Designing a minibinder against UPF0260 protein D5R81_04100

The target is UPF0260 protein D5R81_04100, from Gammaproteobacteria.

Target sequence: MPFWESKSLAEMSTEEWESLCDGCGKCCLNKLIDDDTEKLYYTNSACKLLNLKQCSCKKYKNRLSIIPECTVIKIQDLPELDWLPESCAYKRLYLGQKLPSWHPLITGSKSEMHKKGMSVRGKAVCKTKIDDIENHIVSWPLEFIE

Starting minibinder sequence: GPRREARRLARELLAIGMRNQRPGVPFRLWRIRGMGRQPLIPFESVLSQVNPSPADRAEMRRLYDRANEYLRRL

Co-folded model of the target and the binder:
């Protein structure tokens, strides 16, 4: 059995844990919170460090020095990260679900993920200033195809 | 504490914004999350939704600056 089916999340090595990330880029999207209702909305505006073609962080190892508020997914935080997209491997495995068939660990590359529209590639823009950000709210980050 | 004060100031700002909103443009007060801290959107974006008197604009600016000061420290 592959490690993500035979191990609990707590039993995974650091390398195994990191390999669960499909690199979709959705966590790197800016989000808006309505101050009145506390409802959270995704935008298509991406963190300045996100390489939009590769869907990877330009400065991953040093990202917290540049963006101290960057999301770091830790196992103990998963109950409180229910806003994660339904496609996120960390969320799916935490909920006892299987990896999507397009997941890079299954297919060997990000290619199928991108083809199925399950990443930010081709859908996100990089903004260094938050200008009219409320007009950039999108629903596609929450969509999921197995 | 600072979180409670930020909420109080933001609620006052929301009330002024709503009573000054442009016709057909519901006033929305947004916080931005994606870089950790949750400051309010730029004041220019807040103002774009309203047509306030000079007095109300000044009060909106004061509330905005003070609320955002707390929000940036959280």
């Amino acid at each position: 059995m592959p490690f993500w089916e035979s191990k609990s999340l707590a039993e995974m090595s650091t390398e195994e844990w990191e390999s669960l990330c499909d690199g979709c880029g959705k966590c790197c999207l800016n989000k808006l919170i309505d101050d009145d209702t506390e409802k959270l909305y995704y935008t298509n505006s991406a963190c300045k460090l996100l390489n939009l073609k590769q869907c990877s962080c330009k400065k991953y190892k040093n990202r917290l020095s540049i963006i101290p508020e960057c999301t770091v997914i830790k196992i103990q935080d998963l109950p409180e990260l229910d806003w994660l997209p339904e496609s996120c491997a960390y969320k799916r495995l935490y909920l006892g679900q299987k990896l999507p068939s397009w997941h890079p660990l299954i297919t060997g590359s990000k290619s199928e993920m991108h083809k199925k529209g399950m990443s930010v590639r081709g859908k996100a823009v990089c903004k260094t200033k938050i200008d009219d950000i409320e007009n950039h709210i999108v629903s596609w980050p929450l969509e999921f195809i197995e | 504490g600072p979180r409670r004060e930020a909420r109080r100031l933001a609620r006052e700002l929301l009330a002024i914004g709503m009573r000054n909103q442009r016709p057909g443009v519901p006033f929305r007060l947004w916080r931005i999350r994606g870089m950790g801290r949750q400051p309010l959107i730029p004041f220019e974006s807040v103002l774009s939704q309203v047509n306030p008197s000079p007095a109300d604009r000044a009060e909106m600016r004061r509330l905005y600056d003070r609320a955002n000061e707390y929000l940036r420290r959280l």

All structures and outcomes described here are predictions from a structural model, and none has been measured.

1. Note: p.Trp30Asn + p.Arg33Trp + p.Arg37His is expected to weaken the complex greatly relative to the starting design, which remains the baseline. In that design, binder Trp30 extends from a strand to lie against target Leu32, Ile33, Asp34, Tyr41, Glu134 and Ile137. Binder Arg33 pairs its backbone with target Lys31, while binder Arg37 only grazes target Glu69. The variant cannot be placed reliably. Small, polar asparagine probably cannot cover the tryptophan's partly hydrophobic patch, although the other substitutions may contribute.

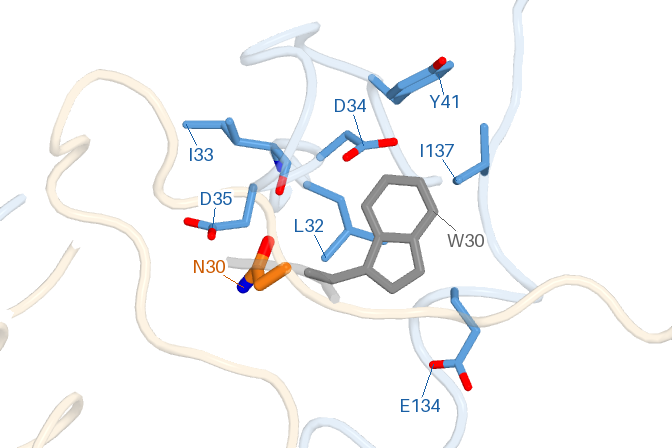
Binder p.Trp30Asn overlaid on the baseline pose, with the old side chain gray, the new one orange, and target residues including Leu32, Tyr41 and Ile137 blue. Dashes in these pictures mark polar contacts in a single prediction; a bond that most other predictions lack is treated as absent in the text.

2. Our calculations indicate that p.Leu29Lys + p.Arg31Tyr strongly disfavors complex formation. In the baseline, binder Leu29 rests on target Asp35 and hydrogen-bonds to it backbone to backbone. Binder Arg31 pairs likewise with target Ile33 and forms salt bridges to target Asp35 and Glu38. Tyrosine cannot supply that positive charge, and the nearby lysine apparently does not compensate. No dependable pose emerges, and the baseline stays.

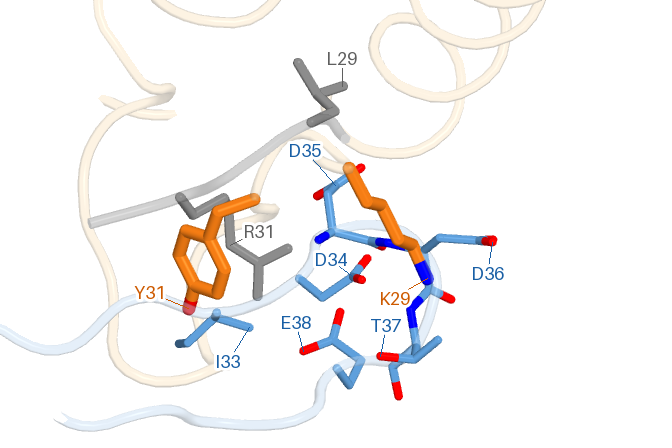
Binder p.Leu29Lys + p.Arg31Tyr overlaid on the baseline pose, with target Ile33, Asp35 and Glu38.

3. The pair p.Arg28Gln + p.Ile41Met is expected to weaken binding sharply. Both positions lie in binder loops: Arg28 forms a salt bridge with target Asp34, whereas Ile41 merely brushes target Leu32, Ile133 and Glu134. Neutralizing the arginine seems the likelier cause, but the variant's placement is uncertain and neither substitution is tested alone. Both are dropped.

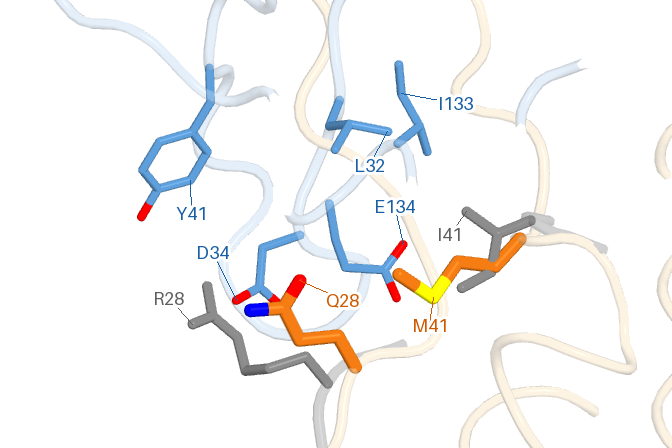
Binder p.Arg28Gln + p.Ile41Met overlaid on the baseline pose, with target Leu32, Asp34 and Glu134.

4. Note: p.Gly36Tyr + p.Arg37Asn is expected to destabilize the complex severely, so the baseline holds. The old contacts do not explain this, since these binder loop residues offer only Arg37's faint touch on target Glu69, and the new contacts cannot be assigned. Glycine permits backbone angles that other residues resist, so the loop's shape may be at stake.

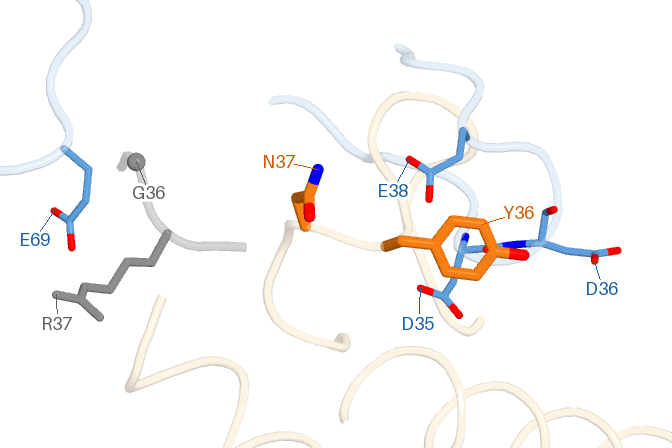
Binder p.Gly36Tyr + p.Arg37Asn overlaid on the baseline pose, with target Glu38 and Glu69.

5. Our calculations indicate that p.Leu14Lys + p.Leu29Arg heavily disfavors complex formation. Binder Leu14, on the first helix, leans on target Asp36, and binder Leu29 on target Asp35. Positive charges look well suited to these aspartates, yet the variant finds no convincing pose and is set aside. Charge matching alone seems insufficient, perhaps because Leu29 helps seat the adjoining strand.

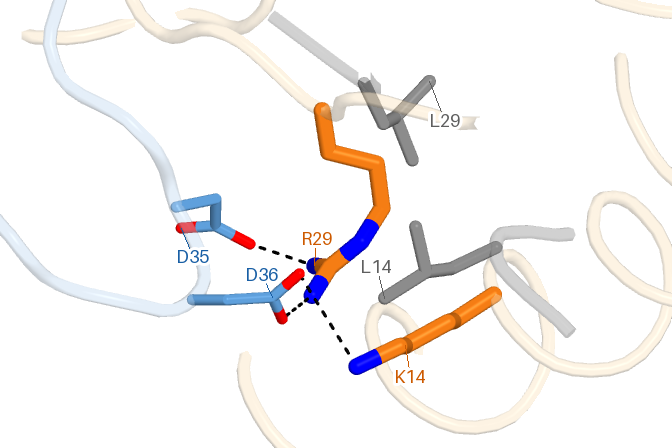
Binder p.Leu14Lys + p.Leu29Arg, with target Asp35 and Asp36.

6. The combination p.Arg11Tyr + p.Leu29His + p.Arg33Gln is expected to weaken binding greatly. It removes the charge that binder Arg11 presents to target Asp36, replaces binder Leu29 again, and shortens the side chain lying across target Lys31, Ile33 and Leu40. Without a trustworthy model of the new complex, these possible costs cannot be separated. The baseline is unchanged.

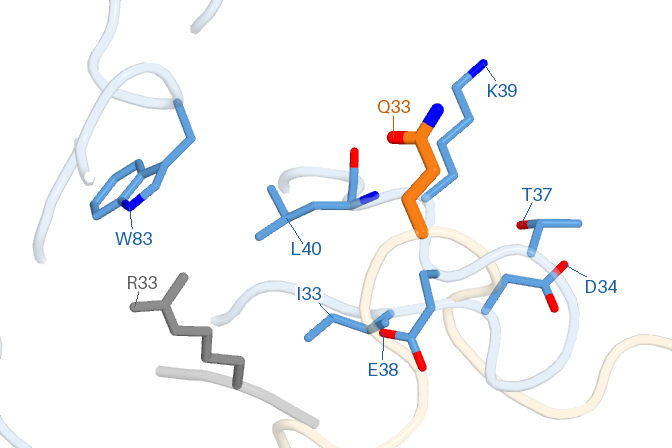
Binder p.Arg33Gln overlaid on the baseline pose, with target Ile33, Leu40 and Trp83.

7. Note: p.Arg7Lys + p.Arg11Ala + p.Arg37Lys is expected to leave the complex far weaker. On the binder's first helix, Arg7 and Arg11 form salt bridges with target Glu38 and Asp36, respectively. Alanine removes a charge, while lysine keeps it but has less reach and fewer hydrogen-bonding options than arginine. Either effect could matter, though the variant's contacts are unresolved. Nothing carries forward.

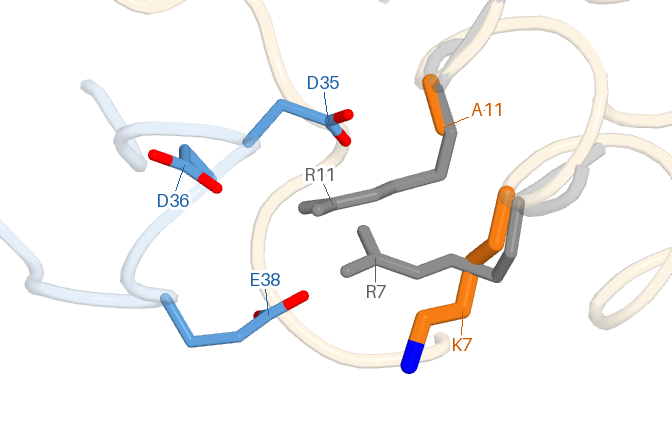
Binder p.Arg7Lys + p.Arg11Ala overlaid on the baseline pose, with target Asp35, Asp36 and Glu38.

8. Our calculations indicate that p.Leu14Asp + p.Leu29Phe + p.Arg31Met strongly disfavors association, and the baseline stands. No reliable arrangement is found. In the old one, binder Asp14 would face the like charge of target Asp36, Phe29 would add bulk beside target Asp35, and Met31 would forfeit the salt bridges to target Asp35 and Glu38. Each is a plausible mismatch with this acidic stretch.

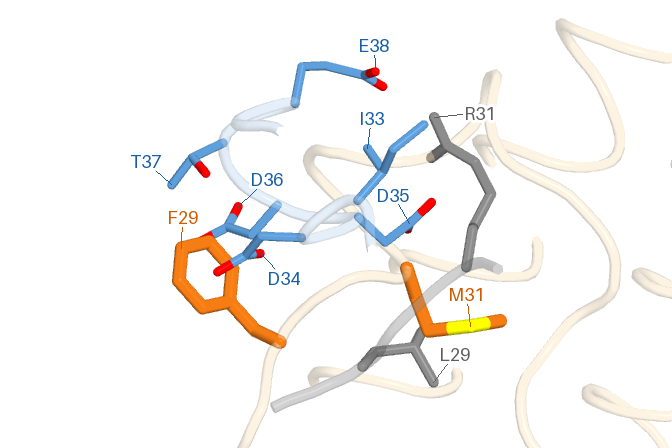
Binder p.Leu29Phe + p.Arg31Met overlaid on the baseline pose, with target Ile33, Asp35 and Glu38.

9. The set p.Ala10Arg + p.Arg31Ile + p.Met35Trp is expected to impair binding severely. Binder Ala10 scarcely reaches target Asp35, and binder Met35 lies against target Glu69. Isoleucine suits a strand but lacks the charge of binder Arg31, whose replacement again accompanies an uncertain pose. That recurrence implicates the arginine without isolating it. The baseline is retained.

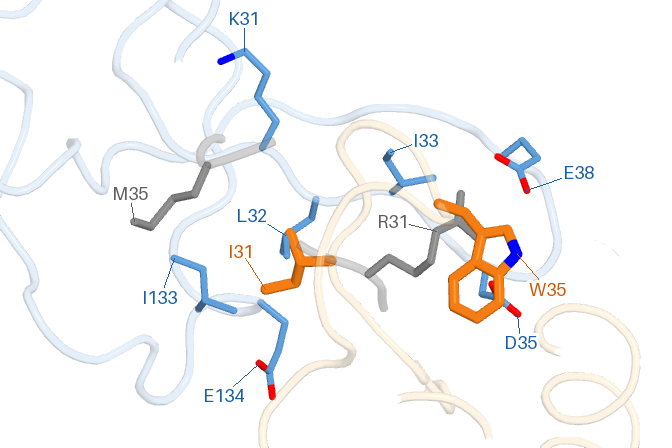
Binder p.Arg31Ile + p.Met35Trp overlaid on the baseline pose, with target Ile33, Asp35 and Glu38.

10. Note: p.Leu14Arg + p.Gly34Met is expected to strengthen the complex, and this variant becomes the baseline. Binder Arg14 keeps the leucine's packing against target Asp36 and adds salt bridges to target Asp35 and Asp36. Where glycine made no lasting contact, binder Met34 meets target Cys28, Cys47 and Cys70 and makes a backbone hydrogen bond to target Lys31. Elsewhere, binder Trp30 gains a hydrogen bond to target Glu134, and binder Ile32 and Met35 reach target Asn30 and Cys27, respectively. Charge pairing and added packing may both help.

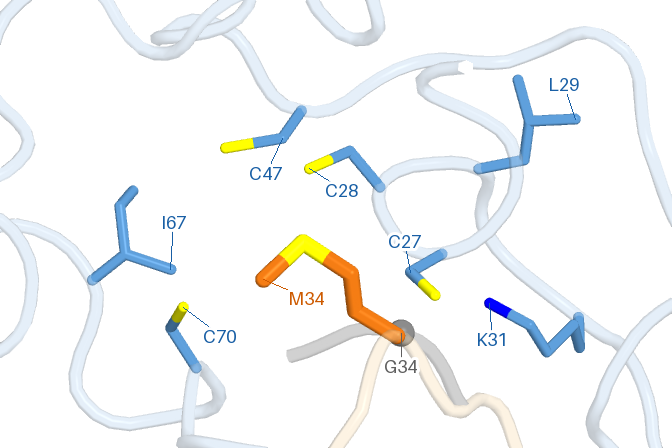
Binder p.Gly34Met, with target Cys28, Lys31, Cys47 and Cys70.

11. Our calculations indicate that p.Arg28Asn + p.Trp30Leu strongly disfavors complex formation. Binder Asn28 cannot form the salt bridge to target Asp34. Binder Leu30, though hydrophobic, lacks tryptophan's broad face and the ring nitrogen available for hydrogen bonding to target Glu134. The variant has no well-defined pose and is discarded. With rounds 1 and 3, this suggests that charge at position 28 and size at position 30 matter.

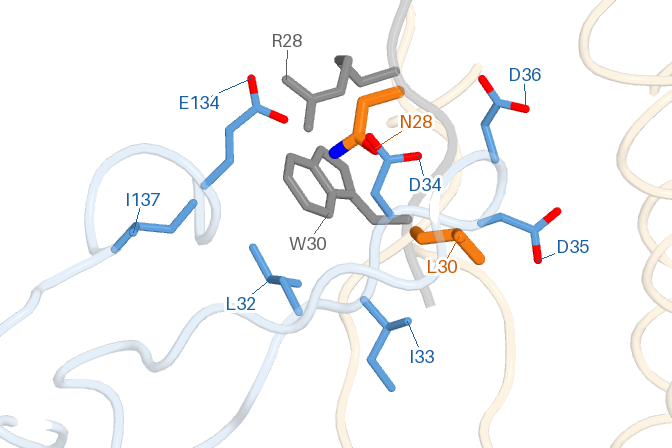
Binder p.Arg28Asn + p.Trp30Leu overlaid on the baseline pose, with target Asp34, Glu134 and Ile137.

12. The pair p.Arg14Lys + p.Ile41Met is expected to weaken binding and is not kept. Binder Lys14 preserves the salt bridges to target Asp35 and Asp36. Binder Met41 gives up a marginal contact with target Leu32, and binder Arg31 stops packing against target Asp35. These small differences do not clearly explain the result, so similar contacts need not mean equivalent designs.

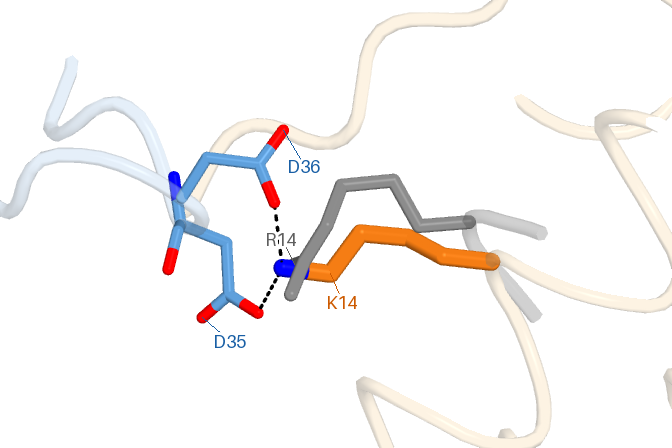
Binder p.Arg14Lys, with target Asp35 and Asp36.

13. Note: p.Ile32Leu + p.Arg33Tyr + p.Arg37Ser is expected to strengthen the complex, and all three enter the baseline. Binder Tyr33 keeps the backbone pairing with target Lys31, extends its packing from target Ile33 and Trp83 to include Lys31 and Leu40, and hydrogen-bonds to Trp83. An aromatic ring with a polar tip plausibly suits this largely hydrophobic patch, though the credit cannot be assigned to it alone. Binder Leu32 still touches target Leu32 but not Asn30, and binder Ser37 has no stable partner. Binder Met34 trades its contacts with target Cys28 and Lys31 for packing against Glu69, whose backbone now pairs with binder Met35. Binder Trp30 loses its hydrogen bond to target Glu134.

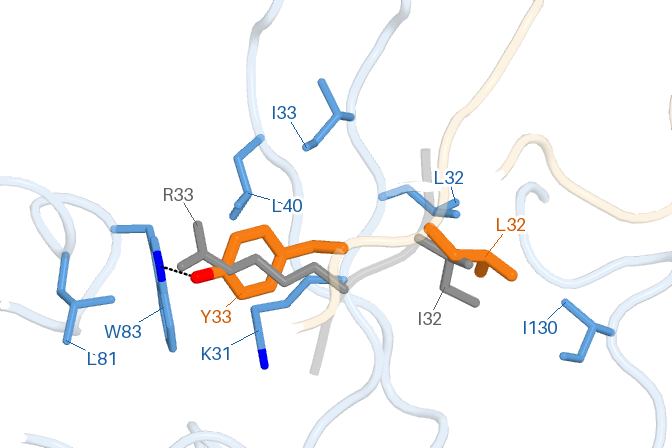
Binder p.Ile32Leu + p.Arg33Tyr, with target Lys31, Leu32, Ile33, Leu40 and Trp83.

14. Our calculations indicate that p.Ala10Leu + p.Arg14Ile disfavors complex formation, so the baseline stays. Both new side chains only skim target Asp35, and binder Arg14's salt bridges disappear. Binder Leu32 loses its packing with target Leu32, and binder Met35 its backbone bond to target Glu69. Binder Arg7 picks up a salt bridge to target Asp35, apparently too little to compensate.

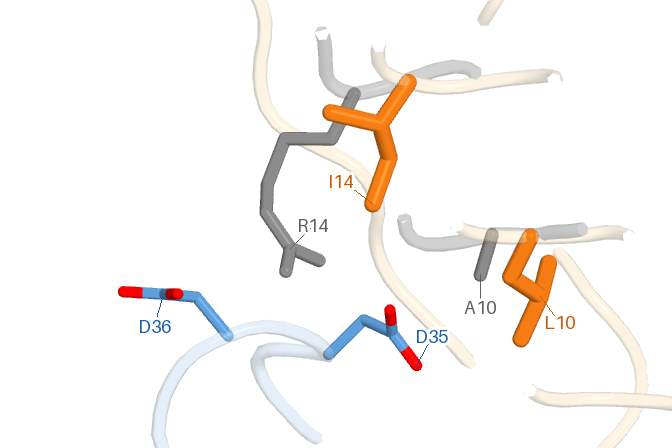
Binder p.Ala10Leu + p.Arg14Ile, with target Asp35 and Asp36.

15. The pair p.Ser45Lys + p.Pro54Ala is expected to leave binding about as it is. On the binder's second helix, Ser45 hardly reaches target Asp131 and Asp132, whereas Lys45 lies against the former and forms a salt bridge with the latter. Position 54, on the third helix, makes no persistent contact either way. An exposed salt bridge may barely repay the cost of displacing water. Neither substitution is adopted.

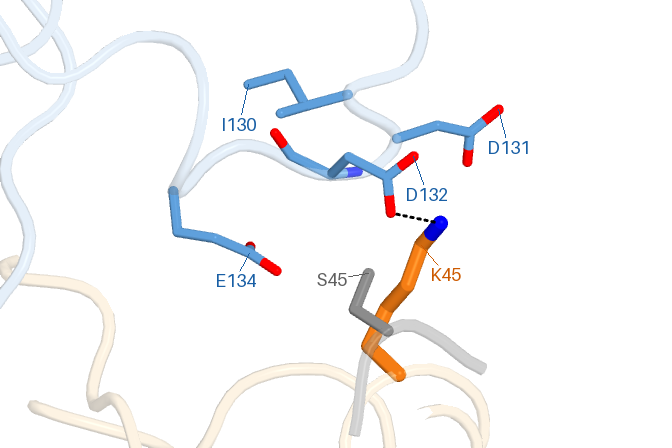
Binder p.Ser45Lys, with target Asp131, Asp132 and Glu134.

16. Note: p.Leu29Gly + p.Met34Arg + p.Gln38His is expected to weaken the complex greatly. In the baseline, these binder loop residues rest against target Asp35, Glu69 and Ile33, respectively, but the variant cannot be positioned with confidence. Glycine removes the leucine's packing and may loosen the backbone leading into the strand, although the other substitutions could also be responsible. All are dropped.

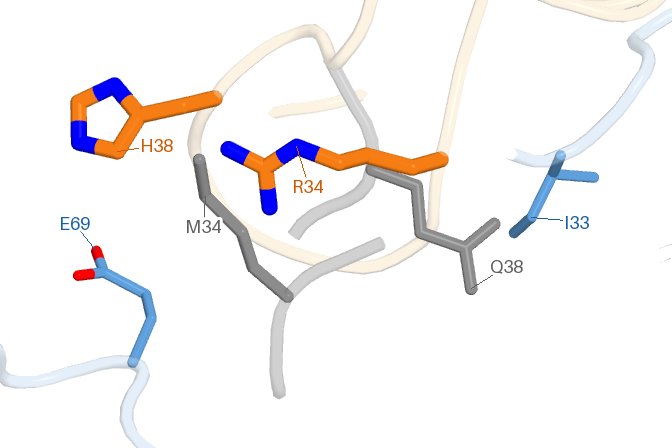
Binder p.Met34Arg + p.Gln38His overlaid on the baseline pose, with target Ile33 and Glu69.

17. Our calculations indicate that p.Leu32Ile + p.Ser45Arg favors complex formation, making this the new baseline. Binder position 32 returns to isoleucine, a good strand former, and still contacts target Leu32. Binder Arg45 replaces serine's glancing contacts with packing against target Asp132 and Glu134 and a salt bridge to Glu134. The lysine in round 15 pairs with Asp132 instead, so the choice of partner may matter, but so may the restored isoleucine.

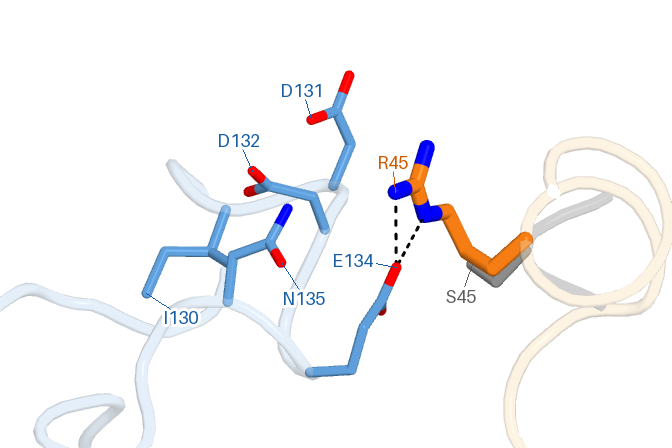
Binder p.Ser45Arg, with target Asp132 and Glu134.

18. The pair p.Ala10Lys + p.Arg14His is expected to leave binding roughly unchanged, and the baseline is kept. Binder His14 loses the arginine's salt bridges and its hydrogen bond to the backbone of target Asp35, and only grazes target Asp36. Binder Met35 also loses its backbone bond to target Glu69. However, binder Lys10, a helical turn from position 14, now packs against target Asp35 and forms a salt bridge with it. Compared with the uncharged pair in round 14, this suggests that a neighboring charge can compensate.

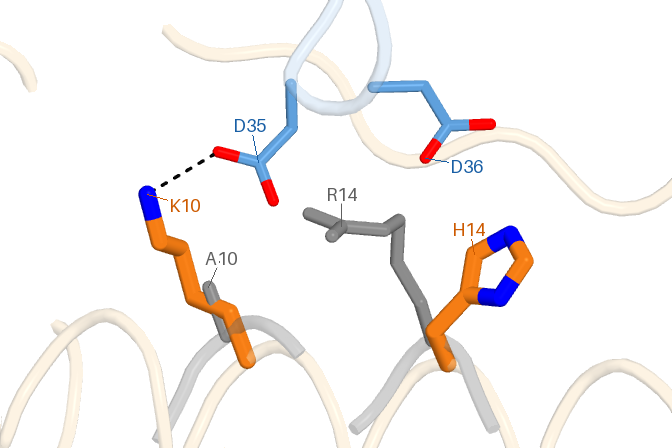
Binder p.Ala10Lys + p.Arg14His, with target Asp35 and Asp36.

19. Note: p.Arg7Pro + p.Arg14Ser + p.Arg45Lys is expected to weaken the complex and is not carried forward. Binder Pro7 and Ser14 give up the salt bridges to target Glu38, Asp35 and Asp36, and proline may also distort the helix. Binder Lys45 leaves target Glu134 for a salt bridge with Asp132 and a hydrogen bond to the Asp131 backbone, while binder Ile32 loses its packing with target Leu32. The first helix's lost charge is a likely contributor.

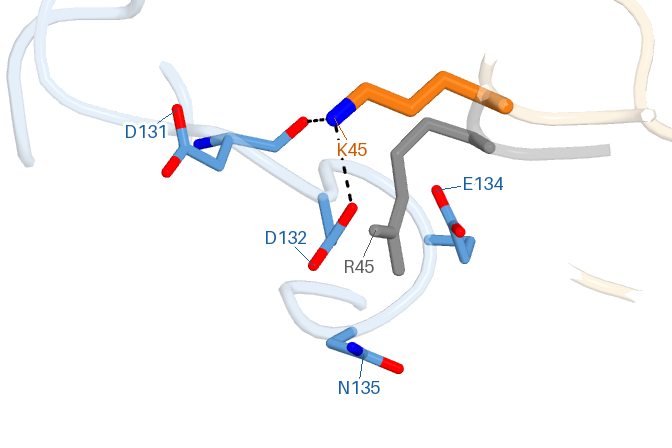
Binder p.Arg45Lys, with target Asp131, Asp132 and Glu134.

The best design in the series is the baseline from round 17, which is predicted to rank far above the start and has a confidently modelled interface. It differs from the start by p.Leu14Arg + p.Arg33Tyr + p.Gly34Met + p.Arg37Ser + p.Ser45Arg.

Final minibinder sequence: GPRREARRLARELRAIGMRNQRPGVPFRLWRIYMMGSQPLIPFERVLSQVNPSPADRAEMRRLYDRANEYLRRL

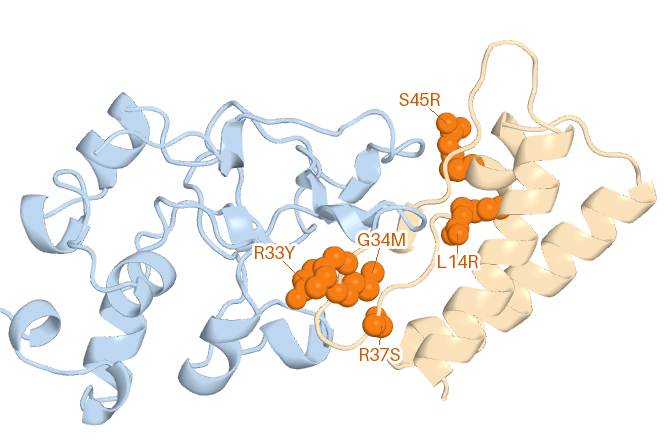
The whole final complex, with the target pale blue, the binder pale orange, and side chains that differ from the start as orange spheres.

For this target, the predictions favor a binder built around a short strand and its flanking loops, with the backbones of binder positions 29, 31, 33 and 35 hydrogen-bonded to those of target Asp35, Ile33, Lys31 and Glu69. Along this segment they favor leucine at 29, a broad tryptophan at 30 over target Leu32, Tyr41 and Ile137, and a branched hydrophobic residue at 32. Tyrosine at 33 faces target Leu40 and Trp83, and methionines at 34 and 35 rest on target Glu69 and Thr71.

Around that core, the predictions favor well-placed positive charge: binder Arg28 for target Asp34, Arg31 for target Asp35 and Glu38, Arg7 for target Glu38, Arg14 for target Asp35 and Asp36, and Arg45 for target Glu134. Binder Lys10 with His14 is a comparable alternative to Ala10 with Arg14.

They disfavor variants that shrink binder Trp30, neutralize Arg28 or Arg31, replace Leu29 or Gly36, or strip charge from the first helix without restoring it nearby. They also caution against treating lysine as interchangeable with arginine. Because every round changes several residues, each of these preferences is an inference from combinations.